# Designing a minibinder for ADP-ribose pyrophosphatase

Our target is ADP-ribose pyrophosphatase from Rhizobium.

Target sequence: MSEGIFQALIRQYPDARLTTADQPLPEADFETQKHKHFSRRALGGAIGIIHSARGQIVLAKRSGMHAGWSLPGGTVEEGEDFSAAFRREIREEIGVSLDLVDLIEVERKKFISPQGESFDFLLAVFEARMREEELPGPTDDAIAEGLEIALFYPADIPSEMILGDRRKLTHHLKTS

Starting binder sequence: MITLDLKDEKERNLYKAEIKFASKKIPAYLQIGTNNNVELYPEDDDEEEEYSELIVKLRFAIFKIKKEGKDFEDIEEYLD

Folding the sequences together gives this model.
Amino acid sequence: MSEGIFQALIRQYPDARLTTADQPLPEADFETQKHKHFSRRALGGAIGIIHSARGQIVLAKRSGMHAGWSLPGGTVEEGEDFSAAFRREIREEIGVSLDLVDLIEVERKKFISPQGESFDFLLAVFEARMREEELPGPTDDAIAEGLEIALFYPADIPSEMILGDRRKLTHHLKTS
Amino acid sequence: MITLDLKDEKERNLYKAEIKFASKKIPAYLQIGTNNNVELYPEDDDEEEEYSELIVKLRFAIFKIKKEGKDFEDIEEYLD
């Protein structure tokens, strides 16, 4: 199932970096992801490196088990195109429109439970530019989810950025 | 014997570390967040792929150590 989607992505975006990652999760987080994948039939995730007009990067701060600054985005729903899902999630969470530049990475993520159960999850990483000059105020979805949205210059990436996402950002900035 | 040495705190909760076992030394970064966010990445992508099972076990061991308020010097006791 996910192999066909993976092959379609790499055909459409042949220059995208192909990566793999094992993602161990505490039991509750693993069950949340398992529910999304098997019950809601999510296709994967779409996140991105979004540039502001001033050369800043858009980050989203989450709370709870996944607390920290991360690359914004969300779940790709059944029947949804990955780029369309990315645009939709950014409109909902941040309230901006995007000029997509490229798909820069496709990661095959393996979620792993404490008991060793696992399943695969596709994560697409886009590069984009926000069209608006400034961030709008918080969207209803960001308020409901407890998300904070902010802009950071590349030299000032916050120390609480989730290391996995930080590695993706710094790798891209180095190789672009 | 497997050990995890914290060498240098680069930023709050972000450390340079070294994973040692047998005759190997794997330089890595360890992030221990304010909530149960524990991330461990070898500096070399090839070592990350090659030792992925060990890295997963270490991340679960670090979760347990953090929960119990113990030191990382005893990490081998938490590996299964």
């Amino acid at each position: 199932m996910s192999e066909g989607i993976f092959q379609a992505l790499i055909r459409q975006y042949p220059d995208a970096r192909l990566t793999t990652a094992d993602q161990p999760l505490p039991e509750a987080d693993f069950e949340t992801q398992k529910h999304k994948h098997f019950s809601r039939r999510a296709l994967g995730g779409a996140i991105g490196i979004i540039h502001s007009a001033r050369g800043q990067i858009v980050l989203a701060k989450r709370s709870g088990m996944h607390a920290g600054w991360s690359l914004p985005g969300g779940t790709v729903e059944e029947g949804e195109d990955f780029s369309a899902a990315f645009r939709r999630e950014i409109r909902e969470e941040i309230g901006v429109s995007l000029d997509l530049v490229d798909l820069i990475e496709v990661e095959r993520k393996k979620f792993i439970s404490p008991q060793g159960e696992s399943f695969d999850f596709l994560l697409a990483v886009f590069e984009a530019r926000m069209r608006e000059e400034e961030l709008p105020g918080p969207t209803d979805d960001a308020i409901a989810e407890g998300l904070e949205i902010a802009l950071f210059y590349p030299a000032d990436i916050p120390s609480e950025m989730i290391l996995g996402d930080r590695r993706k950002l710094t790798h891209h900035l180095k190789t672009s | 014997m497997i050990t995890l040495d914290l060498k240098d705190e680069k930023e709050r909760n972000l450390y340079k570390a070294e994973i040692k076992f047998a005759s190997k030394k794997i330089p890595a970064y360890l992030q221990i967040g304010t909530n149960n966010n524990v991330e461990l990445y070898p500096e070399d992508d090839d070592e990350e792929e090659e030792y992925s099972e060990l890295i997963v076990k270490l991340r679960f061991a670090i979760f347990k150590i953090k929960k119990e308020g113990k030191d990382f010097e005893d990490i081998e006791e938490y590996l299964d």

Every structure and binding outcome here comes from computation rather than measurement.

## The binder's helix and the target's Pro24

We begin with glutamate in place of Arg59, on the binder's helix. Predicted affinity falls sharply. Arg59 rests against the target's Pro24, and with glutamate the binder has no reliable predicted position on the target. Remember that arginine has a long hydrocarbon stem beneath its charged tip. Glutamate is shorter and brings a negative charge toward the target's Asp22, so either poorer packing or repulsion could be responsible. The starting design remains our parent sequence, the best so far and the one we build on.

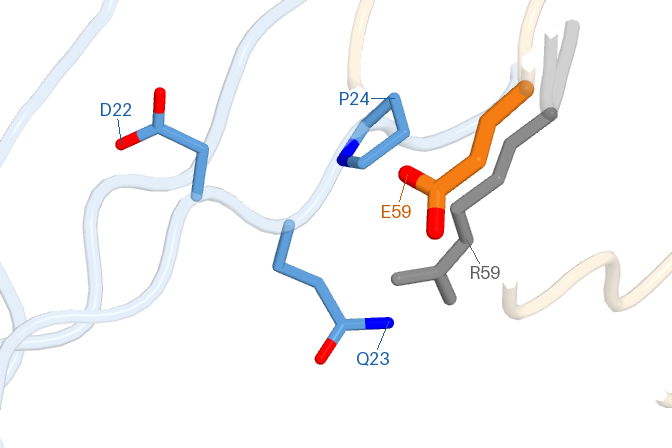
Glutamate in place of Arg59, with the old side chain in gray, the new one in orange and the target's Asp22, Gln23 and Pro24 in blue. Dashes in these pictures mark polar contacts in a single prediction; the text counts only contacts that most of the models share.

Round two puts alanine in place of Lys66, farther along the helix. This is a poorer predicted binder, and we keep the lysine. Lys66 has no lasting contact with the target, yet the variant's placement becomes uncertain. The contacts don't explain this one.

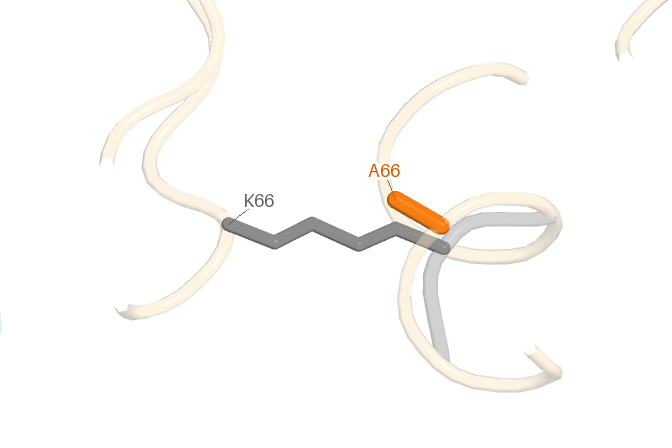
Alanine in place of Lys66, with no target residue close enough to draw.

Next, on the same helix, comes serine in place of Phe60. The design ranks far lower. In the parent sequence, the phenylalanine ring lies against the target's Pro24, Ile112, Ser113 and Pro114, a mostly nonpolar patch formed by two separate stretches of chain. Small, polar serine probably cannot span them, and no convincing complex emerges. Phe60 stays.

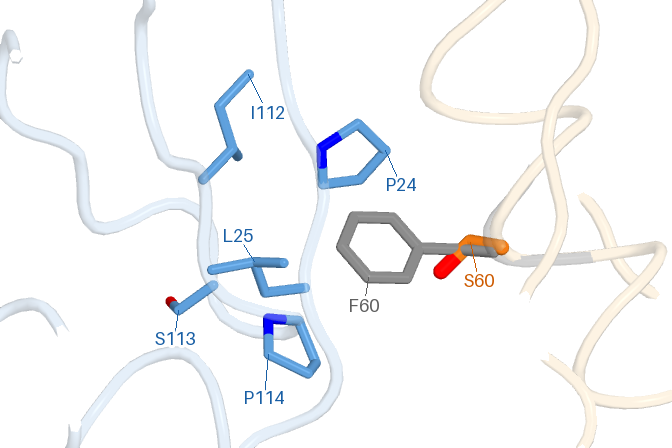
Serine in place of Phe60, with the target's Pro24, Leu25, Ile112, Ser113 and Pro114.

## Around the target's Arg167 and Glu160

In round four we have glutamate in place of Asp45, near the start of the binder's helix. Predicted affinity rises. Asp45 forms a salt bridge with the target's Arg167, whereas Glu45, with the same charge and one more methylene, only grazes Arg167 and His171. The binder's Asn35 also loses its packing against the target's Gly64. Perhaps the extra reach suits this spot, but the contacts alone don't account for the gain. Glu45 joins the parent sequence.

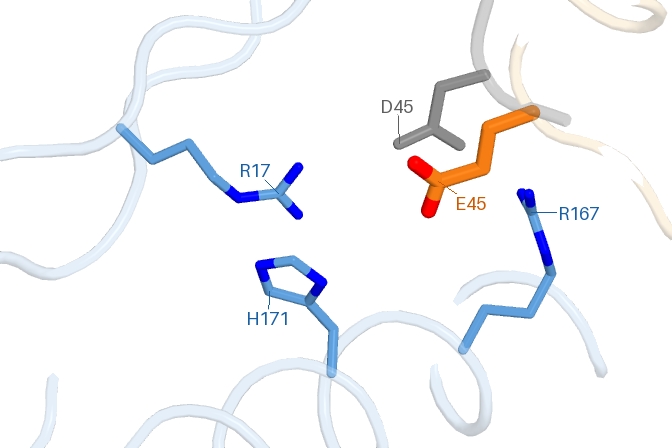
Glutamate in place of Asp45, with the target's Arg17, Arg167 and His171.

Round five makes two swaps: aspartate in place of Tyr41, on the binder's fourth strand, and lysine in place of Glu48, on its helix. The modelled interface deteriorates badly. Tyr41 lies across the target's Leu163, Gly164 and Arg167, and Glu48 forms a salt bridge with that same arginine. The variant, which cannot be placed with confidence, gives up a broad aromatic surface and sets one positive charge near another. Either could hurt, and we can't separate them. Neither swap is kept.

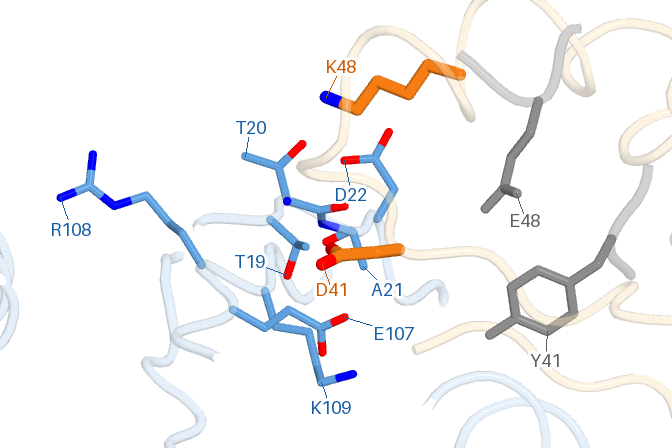
Aspartate in place of Tyr41 and lysine in place of Glu48, with the target's Thr19 to Asp22 and Glu107 to Lys109.

Now take glycine in place of Arg12, in a binder loop. We get a better predicted binder. The arginine's salt bridge to the target's Glu160 disappears, and glycine merely brushes Ser159 and Glu160. But look at the rest of the binder: Asn13, Asn35 and Asn36 now settle against the target's Glu160, Gly64 and Pro26, respectively. Meanwhile Glu11 loses a salt bridge to the target's Arg166, and Asn35 loses a hydrogen bond to the target's backbone at Met65. Glycine allows backbone shapes that other residues resist, so it may let the binder seat itself more comfortably. We carry Gly12 forward with Glu45.

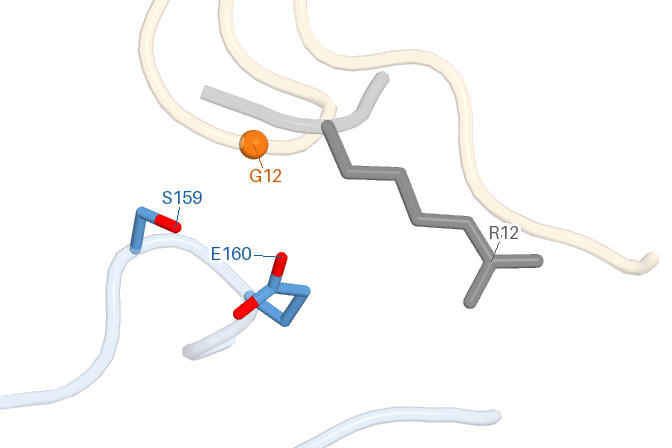
Glycine in place of Arg12, with the target's Ser159 and Glu160.

## The binder's strands and the target's Leu163

Round seven brings aspartate in place of Gln31, on the third strand, and methionine in place of Glu39, on the fourth. Predicted affinity is much lower. Gln31 hydrogen bonds to the target's backbone at Met161 and Leu163 while leaning on Ile162 and Leu163. The binder's Glu39 also touches Leu163, and it hydrogen bonds to the backbone of Gly164. Aspartate is shorter than glutamine and lacks its amide donor, and methionine is a poor hydrogen bond partner. Together, those differences may be why no dependable binding arrangement appears. The parent sequence stands.

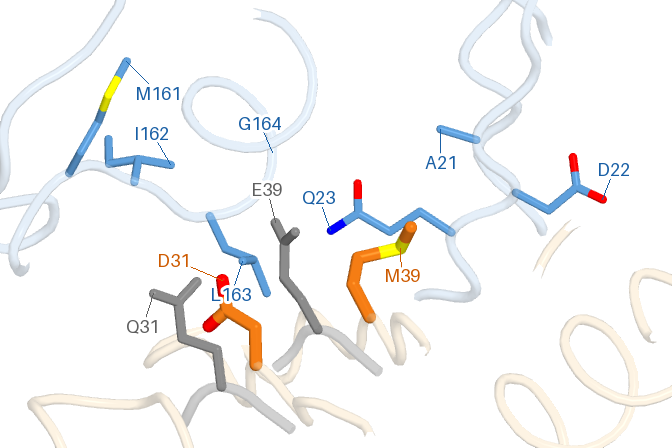
Aspartate in place of Gln31 and methionine in place of Glu39, with target residues including Met161, Ile162, Leu163 and Gly164.

What about leucine in place of Gln31, together with lysine in place of Asn36 on the fourth strand? This variant ranks far lower, and we set it aside. Its position on the target is unresolved. Leucine could in principle pack against the target's Ile162 and Leu163, but its side chain cannot make glutamine's hydrogen bonds. The binder's Asn36, for its part, touches the target's Pro26 and hydrogen bonds to Asp29, and lysine may fit there less well. We can suspect that Gln31 matters, although neither round changes it alone.

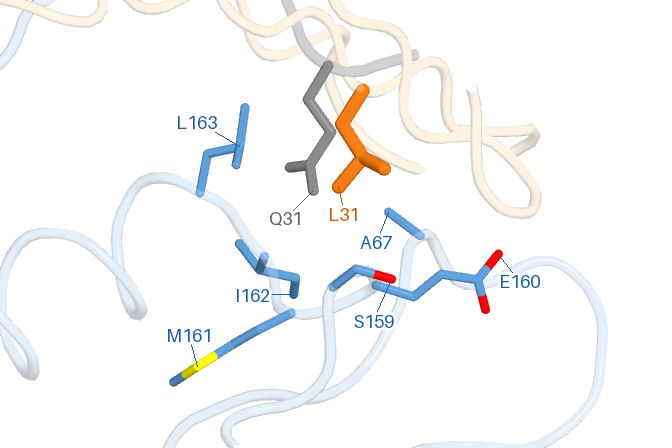
Leucine in place of Gln31, with the target's Ala67 and Ser159 to Leu163.

Round nine pairs alanine in place of Leu14, on the second strand, with aspartate in place of Tyr41. The result is a much poorer predicted binder. Both original side chains press against the target's Leu163, and without them the binder finds no well-defined seat. The likely trouble is that a methyl group and a carboxylate give little cover to a greasy leucine, though we can't divide the blame. We retain Leu14 and Tyr41.

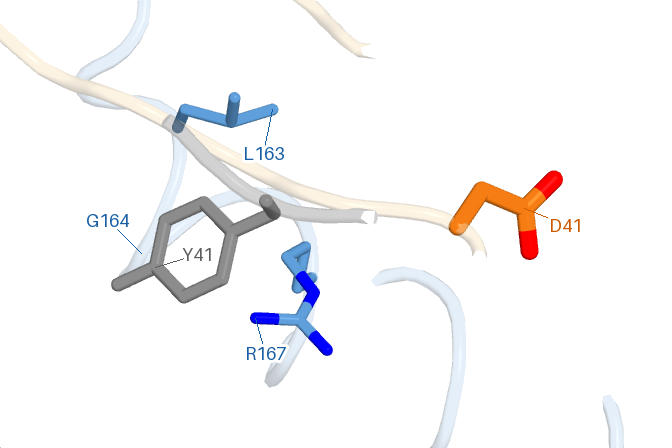
Aspartate in place of Tyr41, with the target's Leu163, Gly164 and Arg167.

## Along the face of the binder's helix

For round ten, we put leucine in place of Phe60. Predicted affinity falls steeply. In the current parent sequence, the ring touches the target's Leu25 as well as Pro24, Ile112, Ser113 and Pro114. Leucine is hydrophobic too, yet like serine it leaves the complex poorly defined. That suggests this patch needs the size or flat shape of the ring, and Phe60 remains.

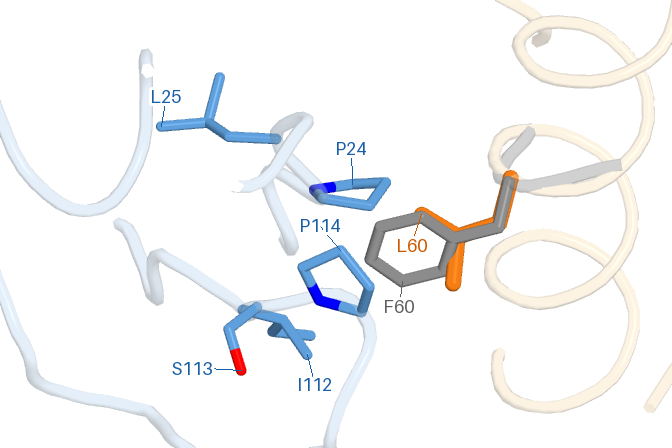
Leucine in place of Phe60, with the target's Pro24, Leu25, Ile112, Ser113 and Pro114.

One helical turn along, we try arginine in place of Phe63. The modelled interface deteriorates severely. Phe63 covers the target's Pro24, Leu25 and Pro26, while the arginine variant has no trustworthy placement. Aromatic rings sit well against prolines, and in this parent sequence a flexible, charged side chain apparently cannot stand in. We keep phenylalanine.

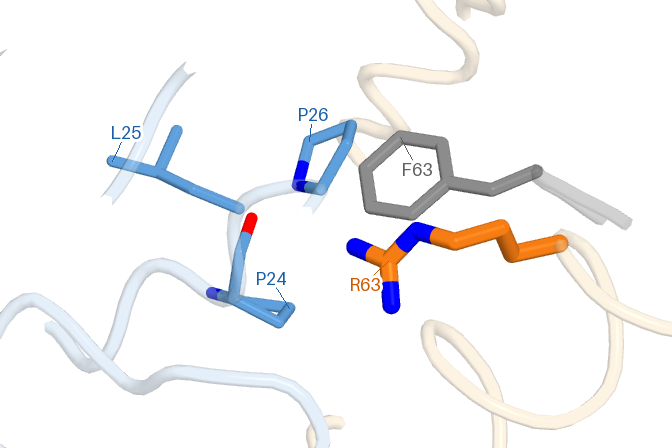
Arginine in place of Phe63, with the target's Pro24, Leu25 and Pro26.

Round twelve has two helix swaps, aspartate in place of Glu48 and isoleucine in place of Arg59. Predicted affinity is higher. Asp48 preserves the salt bridge to the target's Arg167, and Ile59 preserves the packing against Pro24. Elsewhere, the binder's Pro42 gains a backbone hydrogen bond to Arg167, and its Glu45 gains a hydrogen bond to His171. The binder's Asn13 and Phe60 lose touch with the target's Glu160 and Leu25, respectively.

The shorter acid may draw Arg167 closer, and isoleucine may give the proline a nonpolar neighbor without the negative charge we saw in round one. We can't credit either swap alone, and both enter the parent sequence.

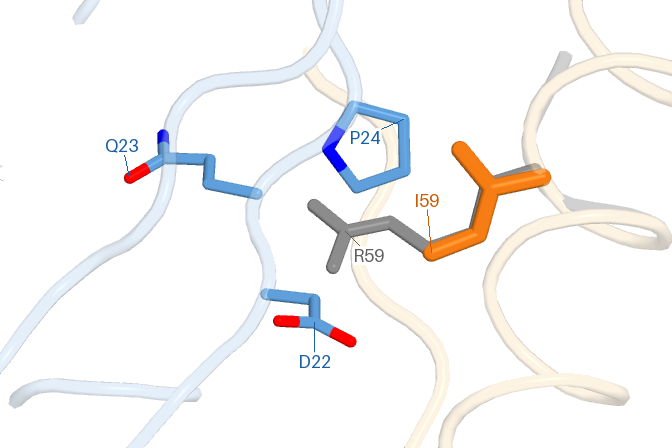
Isoleucine in place of Arg59, with the target's Asp22, Gln23 and Pro24.

Round thirteen combines threonine in place of Asn37, on the fourth strand, with arginine in place of Phe63. It ranks about the same. Asn37 only skims the target's Met65, Ala67 and Ile162, and threonine keeps faint contact with Met65 and Ile162. Arg63 now lies against the target's Pro26 and hydrogen bonds to the backbone of Pro24. So the swap that is so costly in round eleven is tolerated in different company. Thr37, Asp48 or Ile59 could be responsible. With no clear gain, neither swap goes forward.

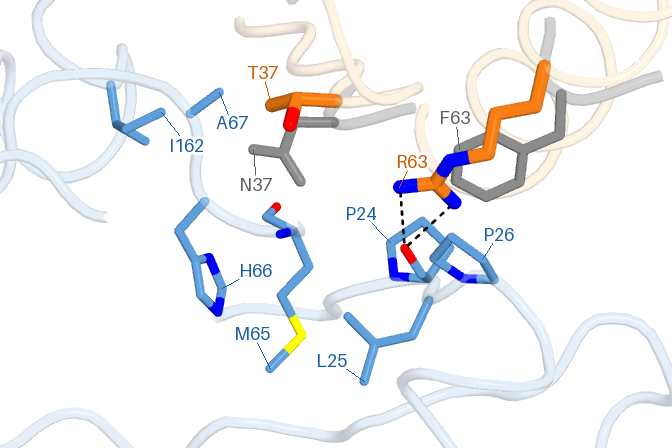
Arginine in place of Phe63 and threonine in place of Asn37, with the target's Pro24 to Pro26, Met65 to Ala67 and Ile162.

## The binder's loops and the target's Pro24 to Pro26

Next is aspartate in place of Thr34, in a binder loop. Predicted affinity is essentially unchanged. Neither residue makes persistent contact with the target, which may be why the added charge matters so little. The binder's Tyr29 does pick up a contact with the target's Leu163, without evident benefit. Thr34 stays.

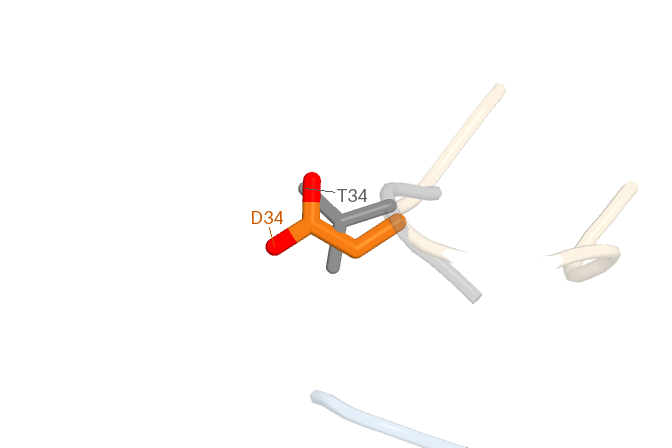
Aspartate in place of Thr34, with no target residue near enough to show.

Round fifteen puts glycine in place of Ala22, in another binder loop. The modelled interface holds about level. Neither alanine nor glycine engages the target consistently, so the methyl group appears to contribute little. We leave the parent sequence as it is.

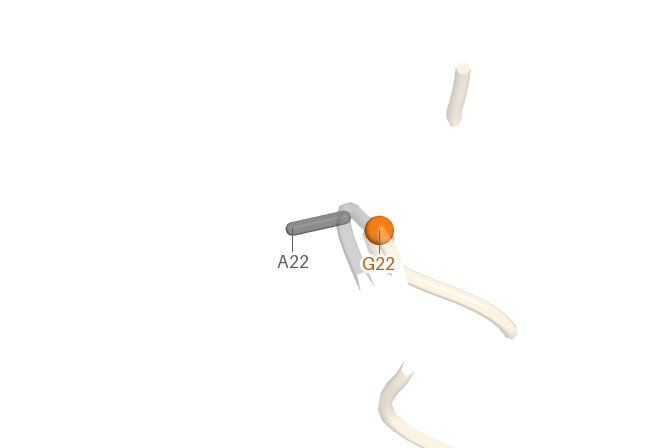
Glycine in place of Ala22, with no target residue within drawing range.

On the helix, we now have glutamate in place of Phe63. This design ranks far lower. The ring that covers the target's Pro24, Leu25 and Pro26 is gone, and no clear binding arrangement remains. Arginine, tolerated here in one setting, offers a long stem and can donate a hydrogen bond to the backbone. Glutamate has less reach and no such donor, which may explain the difference. Phe60's neighbor Phe63 is retained.

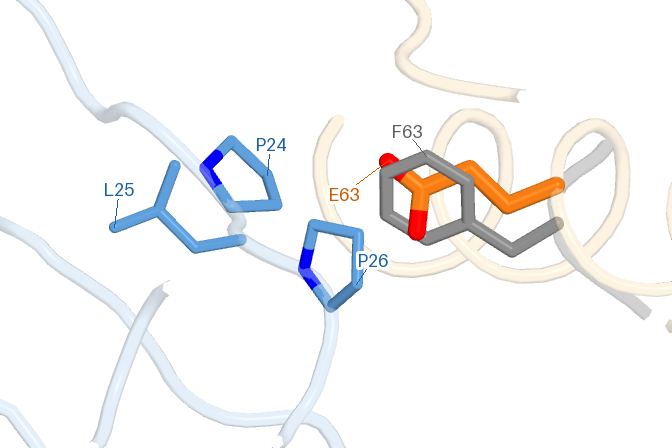
Glutamate in place of Phe63, with the target's Pro24, Leu25 and Pro26.

## The interface as a whole

The best design is the parent sequence from round twelve, a far better predicted binder than the start. It has glycine in place of Arg12, glutamate in place of Asp45, aspartate in place of Glu48 and isoleucine in place of Arg59.

Final binder sequence: MITLDLKDEKEGNLYKAEIKFASKKIPAYLQIGTNNNVELYPEDEDEDEEYSELIVKLIFAIFKIKKEGKDFEDIEEYLD

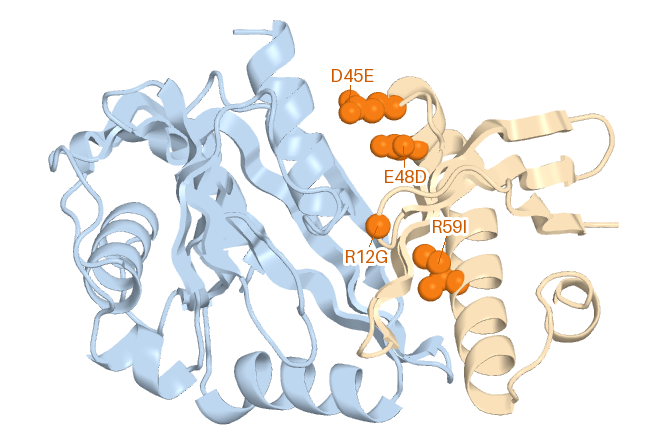
The final complex, with the target in pale blue, the binder in pale orange and the side chains that differ from the start as orange spheres.

So what does this target want? Over its Pro24 to Pro26 and Ile112 to Pro114, the predictions favor a nonpolar helix face, supplied by the binder's Val56, Ile59, Phe60 and Phe63. They favor phenylalanine at 60 over both serine and leucine, and they disfavor glutamate at 59 or 63. Arginine at 63 depends on its setting, so the ring is the safer choice.

Around the target's Leu163, the predictions favor nonpolar cover from the binder's Leu14 and Tyr41, along with Gln31 and Glu39 to hydrogen bond to the target's backbone. That evidence comes from paired swaps, but it argues against shrinking the cover or removing those polar groups.

Beside the target's Arg167 and His171, the favored design has acids, with glutamate at binder position 45 and aspartate at 48. And at position 12 the predictions prefer glycine to a salt-bridging arginine. Here they allow some salt bridges to be traded away, in designs that keep the aromatic packing and the central backbone hydrogen bonds.